Reading an antibody interface with a bacterial thioredoxin

Target, a thiol-disulfide isomerase and thioredoxin from Gammaproteobacteria: MSDLTLYSTWGCHLCEQAEALVQRAGLADKLQVRDIVDDEALFARFRVHIPVLAASDAQGQEQLLYWPFDQSALVSWLAALDLTTTD

Starting antibody Fv: VH: EVQLVQSGAEVKKPGASVKVSCKASGYDDDIYTIHWVRQAPGQGLEWIGGVSVFRGEAIYRRKFQGRVTMTADTSTSTVYMELSSLRSEDTAVYYCARHEGLVHFYWGQGTLVTVSS VL: DVQVTQSPSSLSASVGDRVTITCRSSQSLSKERLGMRFSWYLHKPGKAPQLLIYEASIRESGVPDRFSGSGSGTDFTLTISSLQPEDFATYYCMQKFKRSVTFGQGTKVEIK

Co-folded model of the target and the binder:
């Protein structure tokens, strides 16, 4: 069901902006939001980077999109991963 | 420019509840978080908790867990804090504050809540 | 929970004095984009707190240049280089770590 993960934390303004961009791209139903504070490994990995989007490419490799990104950058990244908003 | 306007002063008896409102004007969207901070007479600032308006999710300082509820009504751009089982120690000025950017808090004017028998 | 110890709790000073206020955090902080942040506020009776310094050292727009902040890790300092009559107030440091917000106890700056 979820093809896309947003690494975030509660009260992160930039994380909420990133989530809103994903919603505008029509992908709200495919998005899983993970609060990194709840997992030591995620916190250590992403605490200085959130918001971070993650998805698997066709080879099963994790691909990351780091903030900052706008709507255009998000759509291009999704298209490169075959996670489009309209097709 | 965003402005936060809080409801007026309240006088309550011990054991009652109080609900303070914080109207946020000047926002273009619902992507913001409102924190609540209080100051009792002669005391410093004390964080109570906050609500993410976008997520509709609140967190509370453990001291207040079980007595406080924070909610948002996006149709009126208003955030509420309700504190129950009031004690005289809850007498304070209650501030809502907008968190924006990295660590920017911009504050409402404050609401005096007095708890007395 | 993160503890923040602010000192002194009060001080008396004259106009023109240099004033230094310190905060020490129980949690080492770094200047990072998210998660851990440090700021200074001015608070006068009957008014809302006013942001002075964010990210430990950056002055908010409209704040006079006599206010400066410094520090990293556990130790943070607010300096007022030449105290003015409008600067008599209570000052608070604030930090955010993970989901929590913690204020220092406050420093009341009074007229000598």

The site includes the target loop around Trp10, a helical stretch from His13 to Gln23, a mixed acidic and hydrophobic patch from Asp35 to Phe43, and loops bearing Arg47 to Ile50 and Trp67. Antibody residues carry H: for the heavy chain or L: for the light chain, and target residues have no prefix. Numbering runs sequentially along each chain.

All structures and binding outcomes here come from computation, not measurement. Each candidate is made from, and compared with, the best design so far, called the reference.

Q: What does H:F54L do to the starting design?

A: It is expected to hurt greatly. In CDR-H2, H:Phe54 lies against Glu16, Glu19 and Ala20. Leucine may cover this helix less well than a flat ring, but the candidate yields no reliable structure to inspect.

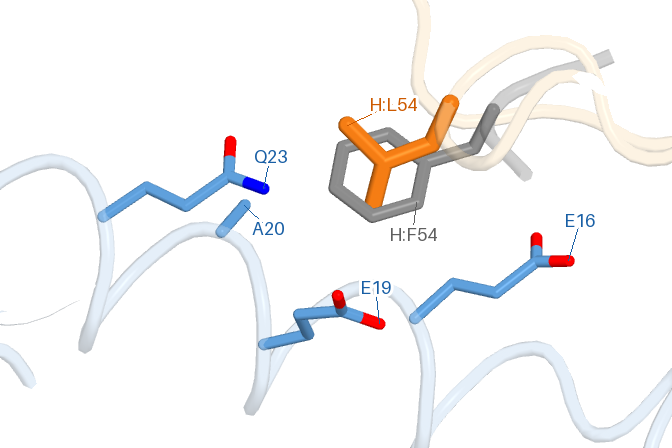
H:F54L beside Glu16, Glu19, Ala20 and Gln23, with the old side chain gray, the new one orange and target residues blue. These views use one predicted model apiece and draw its polar contacts as dashes; only those that persist from model to model count as bonds in the text.

Q: How does L:R99K fare in CDR-L3?

A: This candidate is predicted to bind far worse. L:Arg99 forms salt bridges with Asp35 and Asp38 while touching Trp10 and Val37. The lysine version cannot be placed with confidence, which suggests that positive charge alone is not enough.

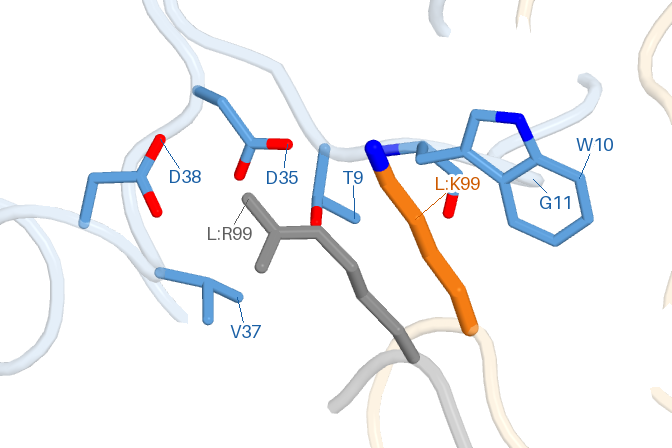
L:R99K laid onto the earlier design's pose, near Trp10, Asp35, Val37 and Asp38.

Q: What follows from L:E32W in CDR-L1?

A: The modelled interaction gets stronger, and this candidate becomes the reference. The glutamate pairs with Arg47 and touches Val48, whereas tryptophan spreads across Thr9, Ile36, Val37, Phe43, Arg47 and Ile50. Nearby, L:Ser30 gains contact with Phe43 and Arg47, and L:Lys31 gains a backbone hydrogen bond to Arg47, although L:Lys98 leaves Phe43. Covering this largely hydrophobic surface seems to be worth more than the salt bridge.

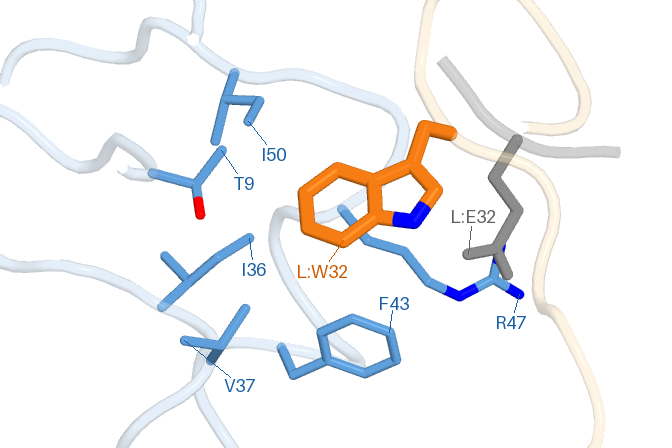
L:E32W among Thr9, Ile36, Val37, Phe43, Arg47 and Ile50, with the old binder laid onto the new pose.

Q: What is the effect of H:G101Q in CDR-H3?

A: It is expected to help, and it joins L:E32W in the reference. The glycine only grazes His13, and glutamine makes no lasting contact with the target, so the contacts do not explain the gain.

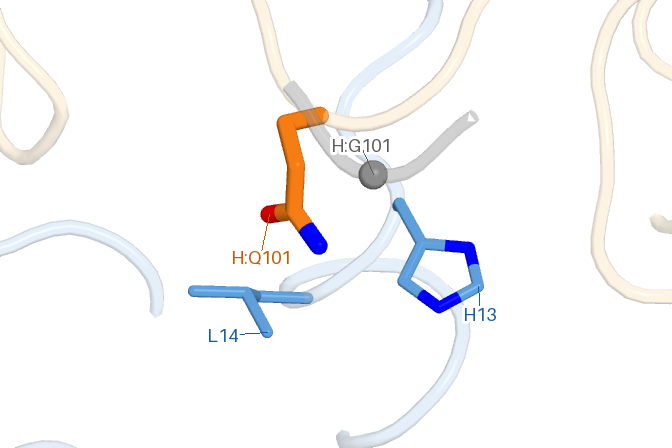
H:G101Q near His13 and Leu14.

Q: What happens when H:F54Y adds a hydroxyl to the ring?

A: The antibody is predicted to bind more weakly. Tyrosine keeps the contacts with Glu16, Glu19 and Ala20 and adds a hydrogen bond to Gln23. That bond may not repay the cost of taking the hydroxyl out of water.

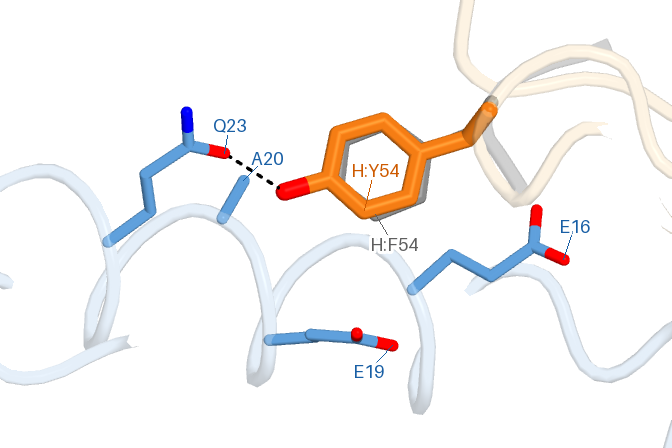
H:F54Y beside Glu16, Glu19, Ala20 and Gln23.

Q: How does H:S52T, also in CDR-H2, compare?

A: The modelled interaction gets weaker. H:Ser52 rests against Trp10 and hydrogen-bonds to Glu16, and threonine keeps only the Trp10 contact. Elsewhere H:Gln101 reaches His13, but L:Ser30 loses Phe43 and L:Arg99 loses Trp10. The extra methyl may stop the hydroxyl from pointing toward Glu16.

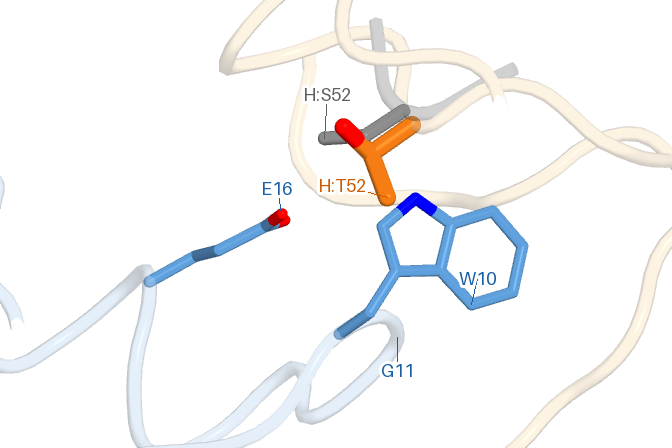
H:S52T with Trp10, Gly11 and Glu16.

Q: What does L:R99K do now that the reference carries L:E32W/H:G101Q?

A: It is again expected to hurt, though by a smaller margin. Lysine retains the salt bridges to Asp35 and Asp38 and touches Val37 in place of Trp10, while L:Arg33 loses its hydrogen bond to the His49 backbone. Arginine's broad, flat charged group may fit this acidic patch better than lysine's compact amine.

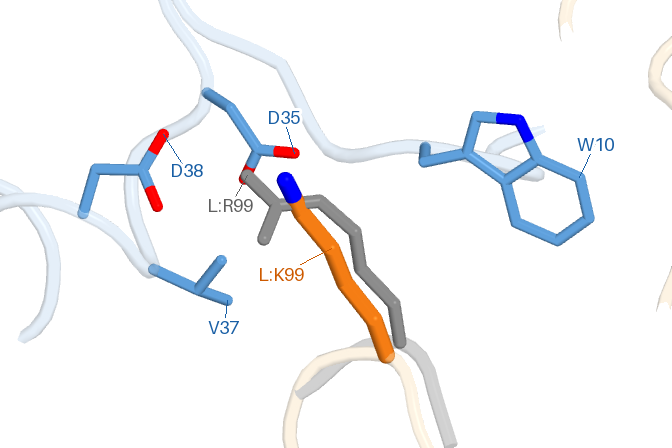
L:R99K with Trp10, Asp35, Val37 and Asp38.

Q: What comes of L:R33Y in CDR-L1?

A: The candidate is predicted to bind much more weakly. L:Arg33 makes a backbone-to-backbone hydrogen bond with Arg47, lies against Val48 and Trp67, and hydrogen-bonds to the backbones of His49 and Trp67. Tyrosine holds none of these, and the antibody shifts on the target. L:Ser30 also parts from Phe43 and Arg47, and L:Trp32 from Thr9, so the arginine appears to anchor its loop.

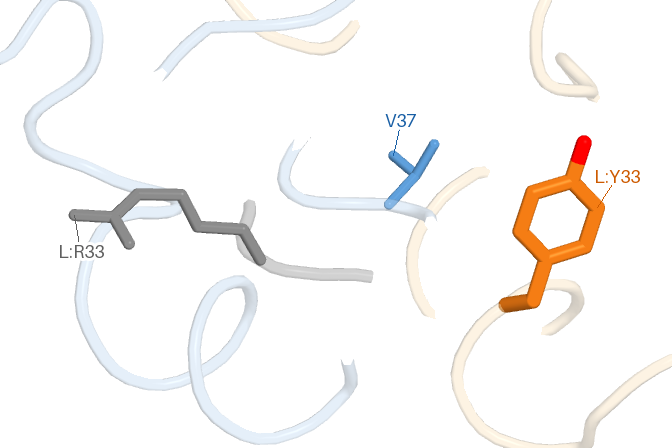
L:R33Y near Val37, with the old binder laid onto the new pose.

Q: How does the interface respond to H:I31R in CDR-H1?

A: The modelled interaction gets much weaker. H:Ile31 sits against His13, Glu16 and Gln17, with a backbone hydrogen bond to His13. Arginine may be too long and polar for this spot despite the nearby Glu16, though there is no trustworthy bound structure to confirm it.

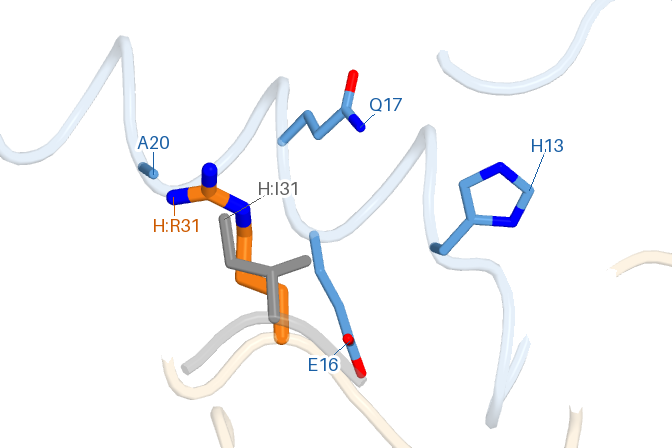
H:I31R beside His13, Glu16, Gln17 and Ala20.

Q: What about L:K96V in CDR-L3?

A: Predicted binding is about the same, and the reference keeps its lysine. L:Lys96 only brushes Trp10 and valine has no persistent contact, consistent with a position that contributes little.

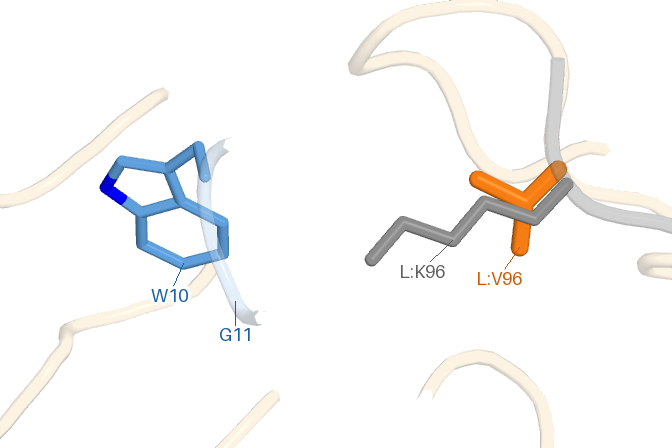
L:K96V near Trp10 and Gly11.

Q: What happens when H:S52D swaps a hydroxyl for an acid?

A: The antibody is predicted to bind far worse. No dependable complex emerges to compare with serine's Trp10 contact and Glu16 hydrogen bond. A charged aspartate side chain cannot donate that bond and would probably repel Glu16.

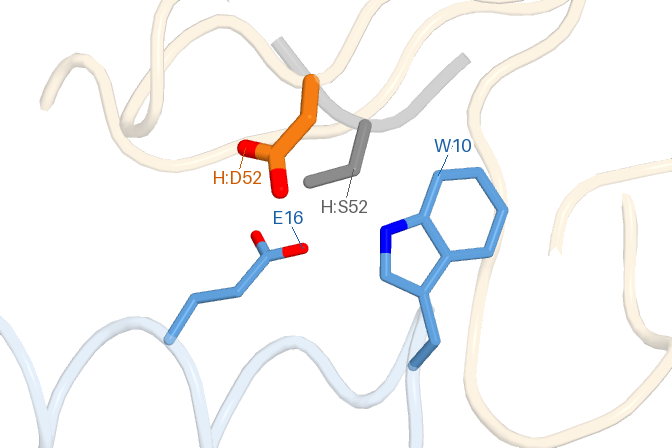
H:S52D with Trp10 and Glu16.

Q: How does H:F54L fare in the current reference?

A: It is expected to hurt here too, though less severely than in the starting design. Leucine still reaches Glu16 but gives up Glu19 and Ala20, supporting the idea that it takes a broad ring to span this helix face.

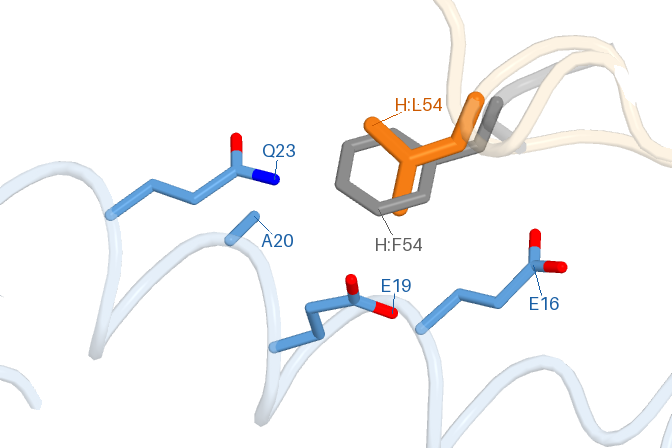
H:F54L beside Glu16, Glu19, Ala20 and Gln23.

Q: What does the charge reversal H:E57R do in CDR-H2?

A: The modelled interaction gets weaker. The glutamate has only a glancing contact with Trp10, while arginine settles against it, so the contacts do not account for the loss.

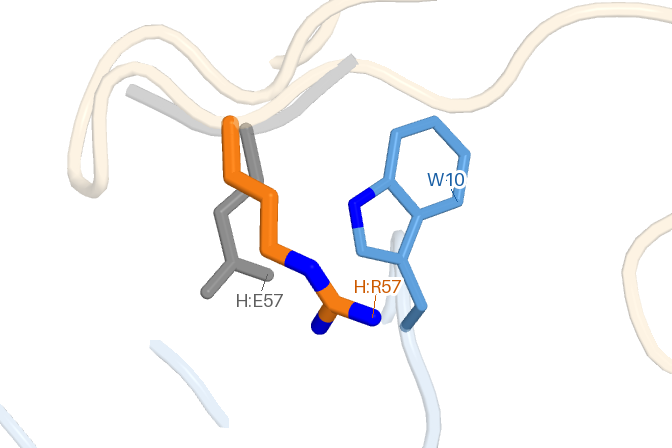
H:E57R next to Trp10.

Q: What is the effect of H:I34V in CDR-H1?

A: This candidate is predicted to bind more tightly and becomes the reference. Neither isoleucine nor valine stays in contact with the target. Elsewhere H:Glu57 closes on Trp10, and H:His99 gains packing and a backbone hydrogen bond with His13, while H:Ile31 loses its backbone bond to His13 and L:Arg99 loses Trp10. The smaller side chain may act indirectly, letting the heavy-chain loops settle differently.

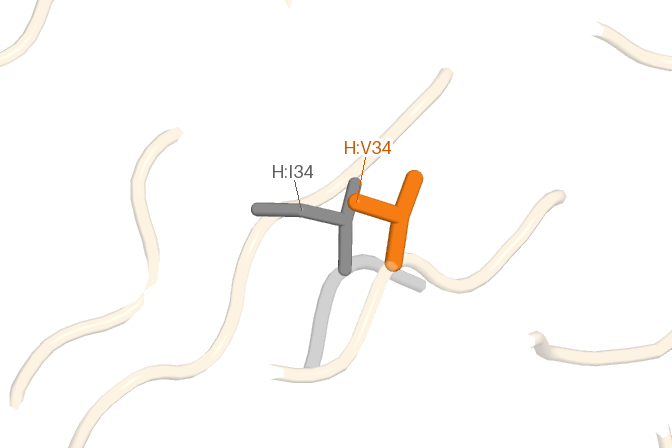
H:I34V, with no target residue close enough to be drawn.

Q: How does L:R33Y behave with H:I34V in place?

A: It is predicted to bind worse. Tyrosine now keeps the backbone bond with Arg47, but it touches Thr9, Cys12 and Ile50 instead of Val48 and Trp67 and lacks the bond to the His49 backbone. L:Lys98 gains Phe43, while H:Glu57 loses its packing against Trp10 and L:Ser30 loses Phe43 and Arg47. The new packing apparently cannot replace arginine's hold.

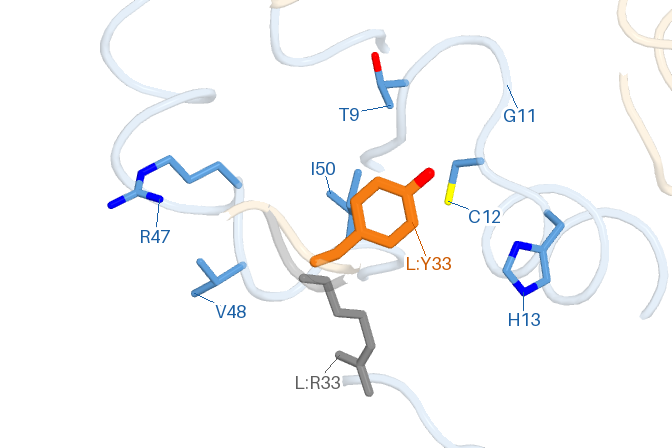
L:R33Y with Thr9, Cys12, Arg47, Val48 and Ile50.

Q: What does a different ring, H:F54H, do?

A: The modelled interaction gets far weaker. Where phenylalanine covers Glu16, Glu19 and Ala20, histidine merely skims Glu16. H:Arg55 also loses Val33, L:Ser30 loses Phe43 and L:Trp32 loses Arg47. This ring is probably both too small and too polar.

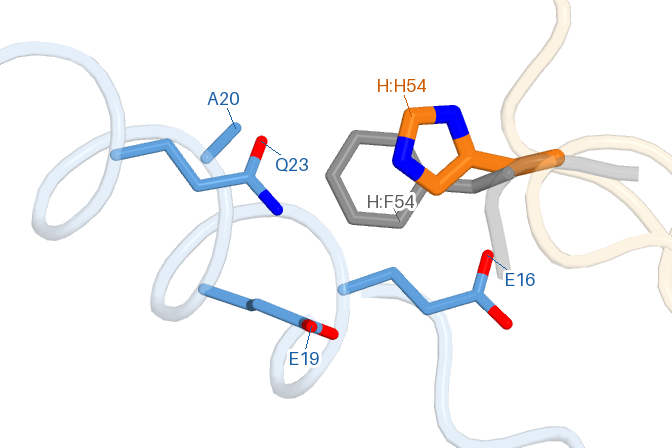
H:F54H beside Glu16, Glu19, Ala20 and Gln23.

The best design of the series carries L:E32W/H:G101Q/H:I34V and is predicted to bind far better than the start, with a confidently modelled interface.

Its sequence: VH: EVQLVQSGAEVKKPGASVKVSCKASGYDDDIYTVHWVRQAPGQGLEWIGGVSVFRGEAIYRRKFQGRVTMTADTSTSTVYMELSSLRSEDTAVYYCARHEQLVHFYWGQGTLVTVSS VL: DVQVTQSPSSLSASVGDRVTITCRSSQSLSKWRLGMRFSWYLHKPGKAPQLLIYEASIRESGVPDRFSGSGSGTDFTLTISSLQPEDFATYYCMQKFKRSVTFGQGTKVEIK

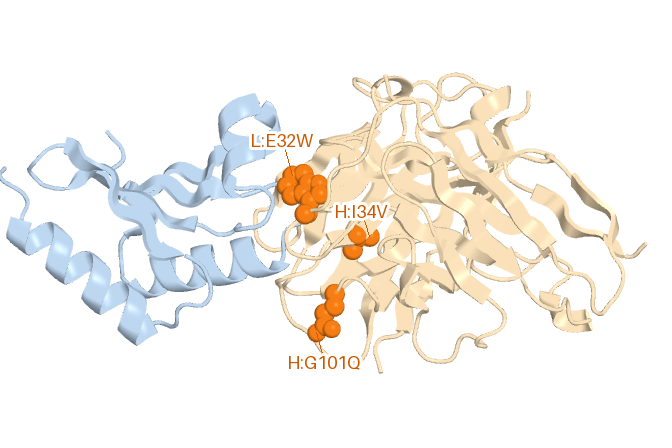
The whole final complex, with the target pale blue, the antibody pale orange and the side chains of L:E32W/H:G101Q/H:I34V as orange spheres.

On the light chain, the predictions favor a large aromatic at L:32 to cover the surface around Ile36, Val37, Phe43 and Ile50. They favor arginine at L:33, to reach Val48, Trp67 and the His49 backbone, and at L:99, to pair with Asp35 and Asp38. Tyrosine at L:33 and lysine at L:99 are disfavored in each background tried.

On the heavy chain, they favor hydrophobic side chains against the Glu16 helix, namely isoleucine at H:31 and phenylalanine at H:54, and a small hydrogen-bond donor, serine, at H:52 beside Trp10 and Glu16. Valine at H:34 and glutamine at H:101 are preferred without any lasting target contact, while L:96 accepts lysine or valine. The predictions argue against arginine at H:31 or H:57, a branched or acidic residue at H:52, and smaller or more polar replacements for H:Phe54.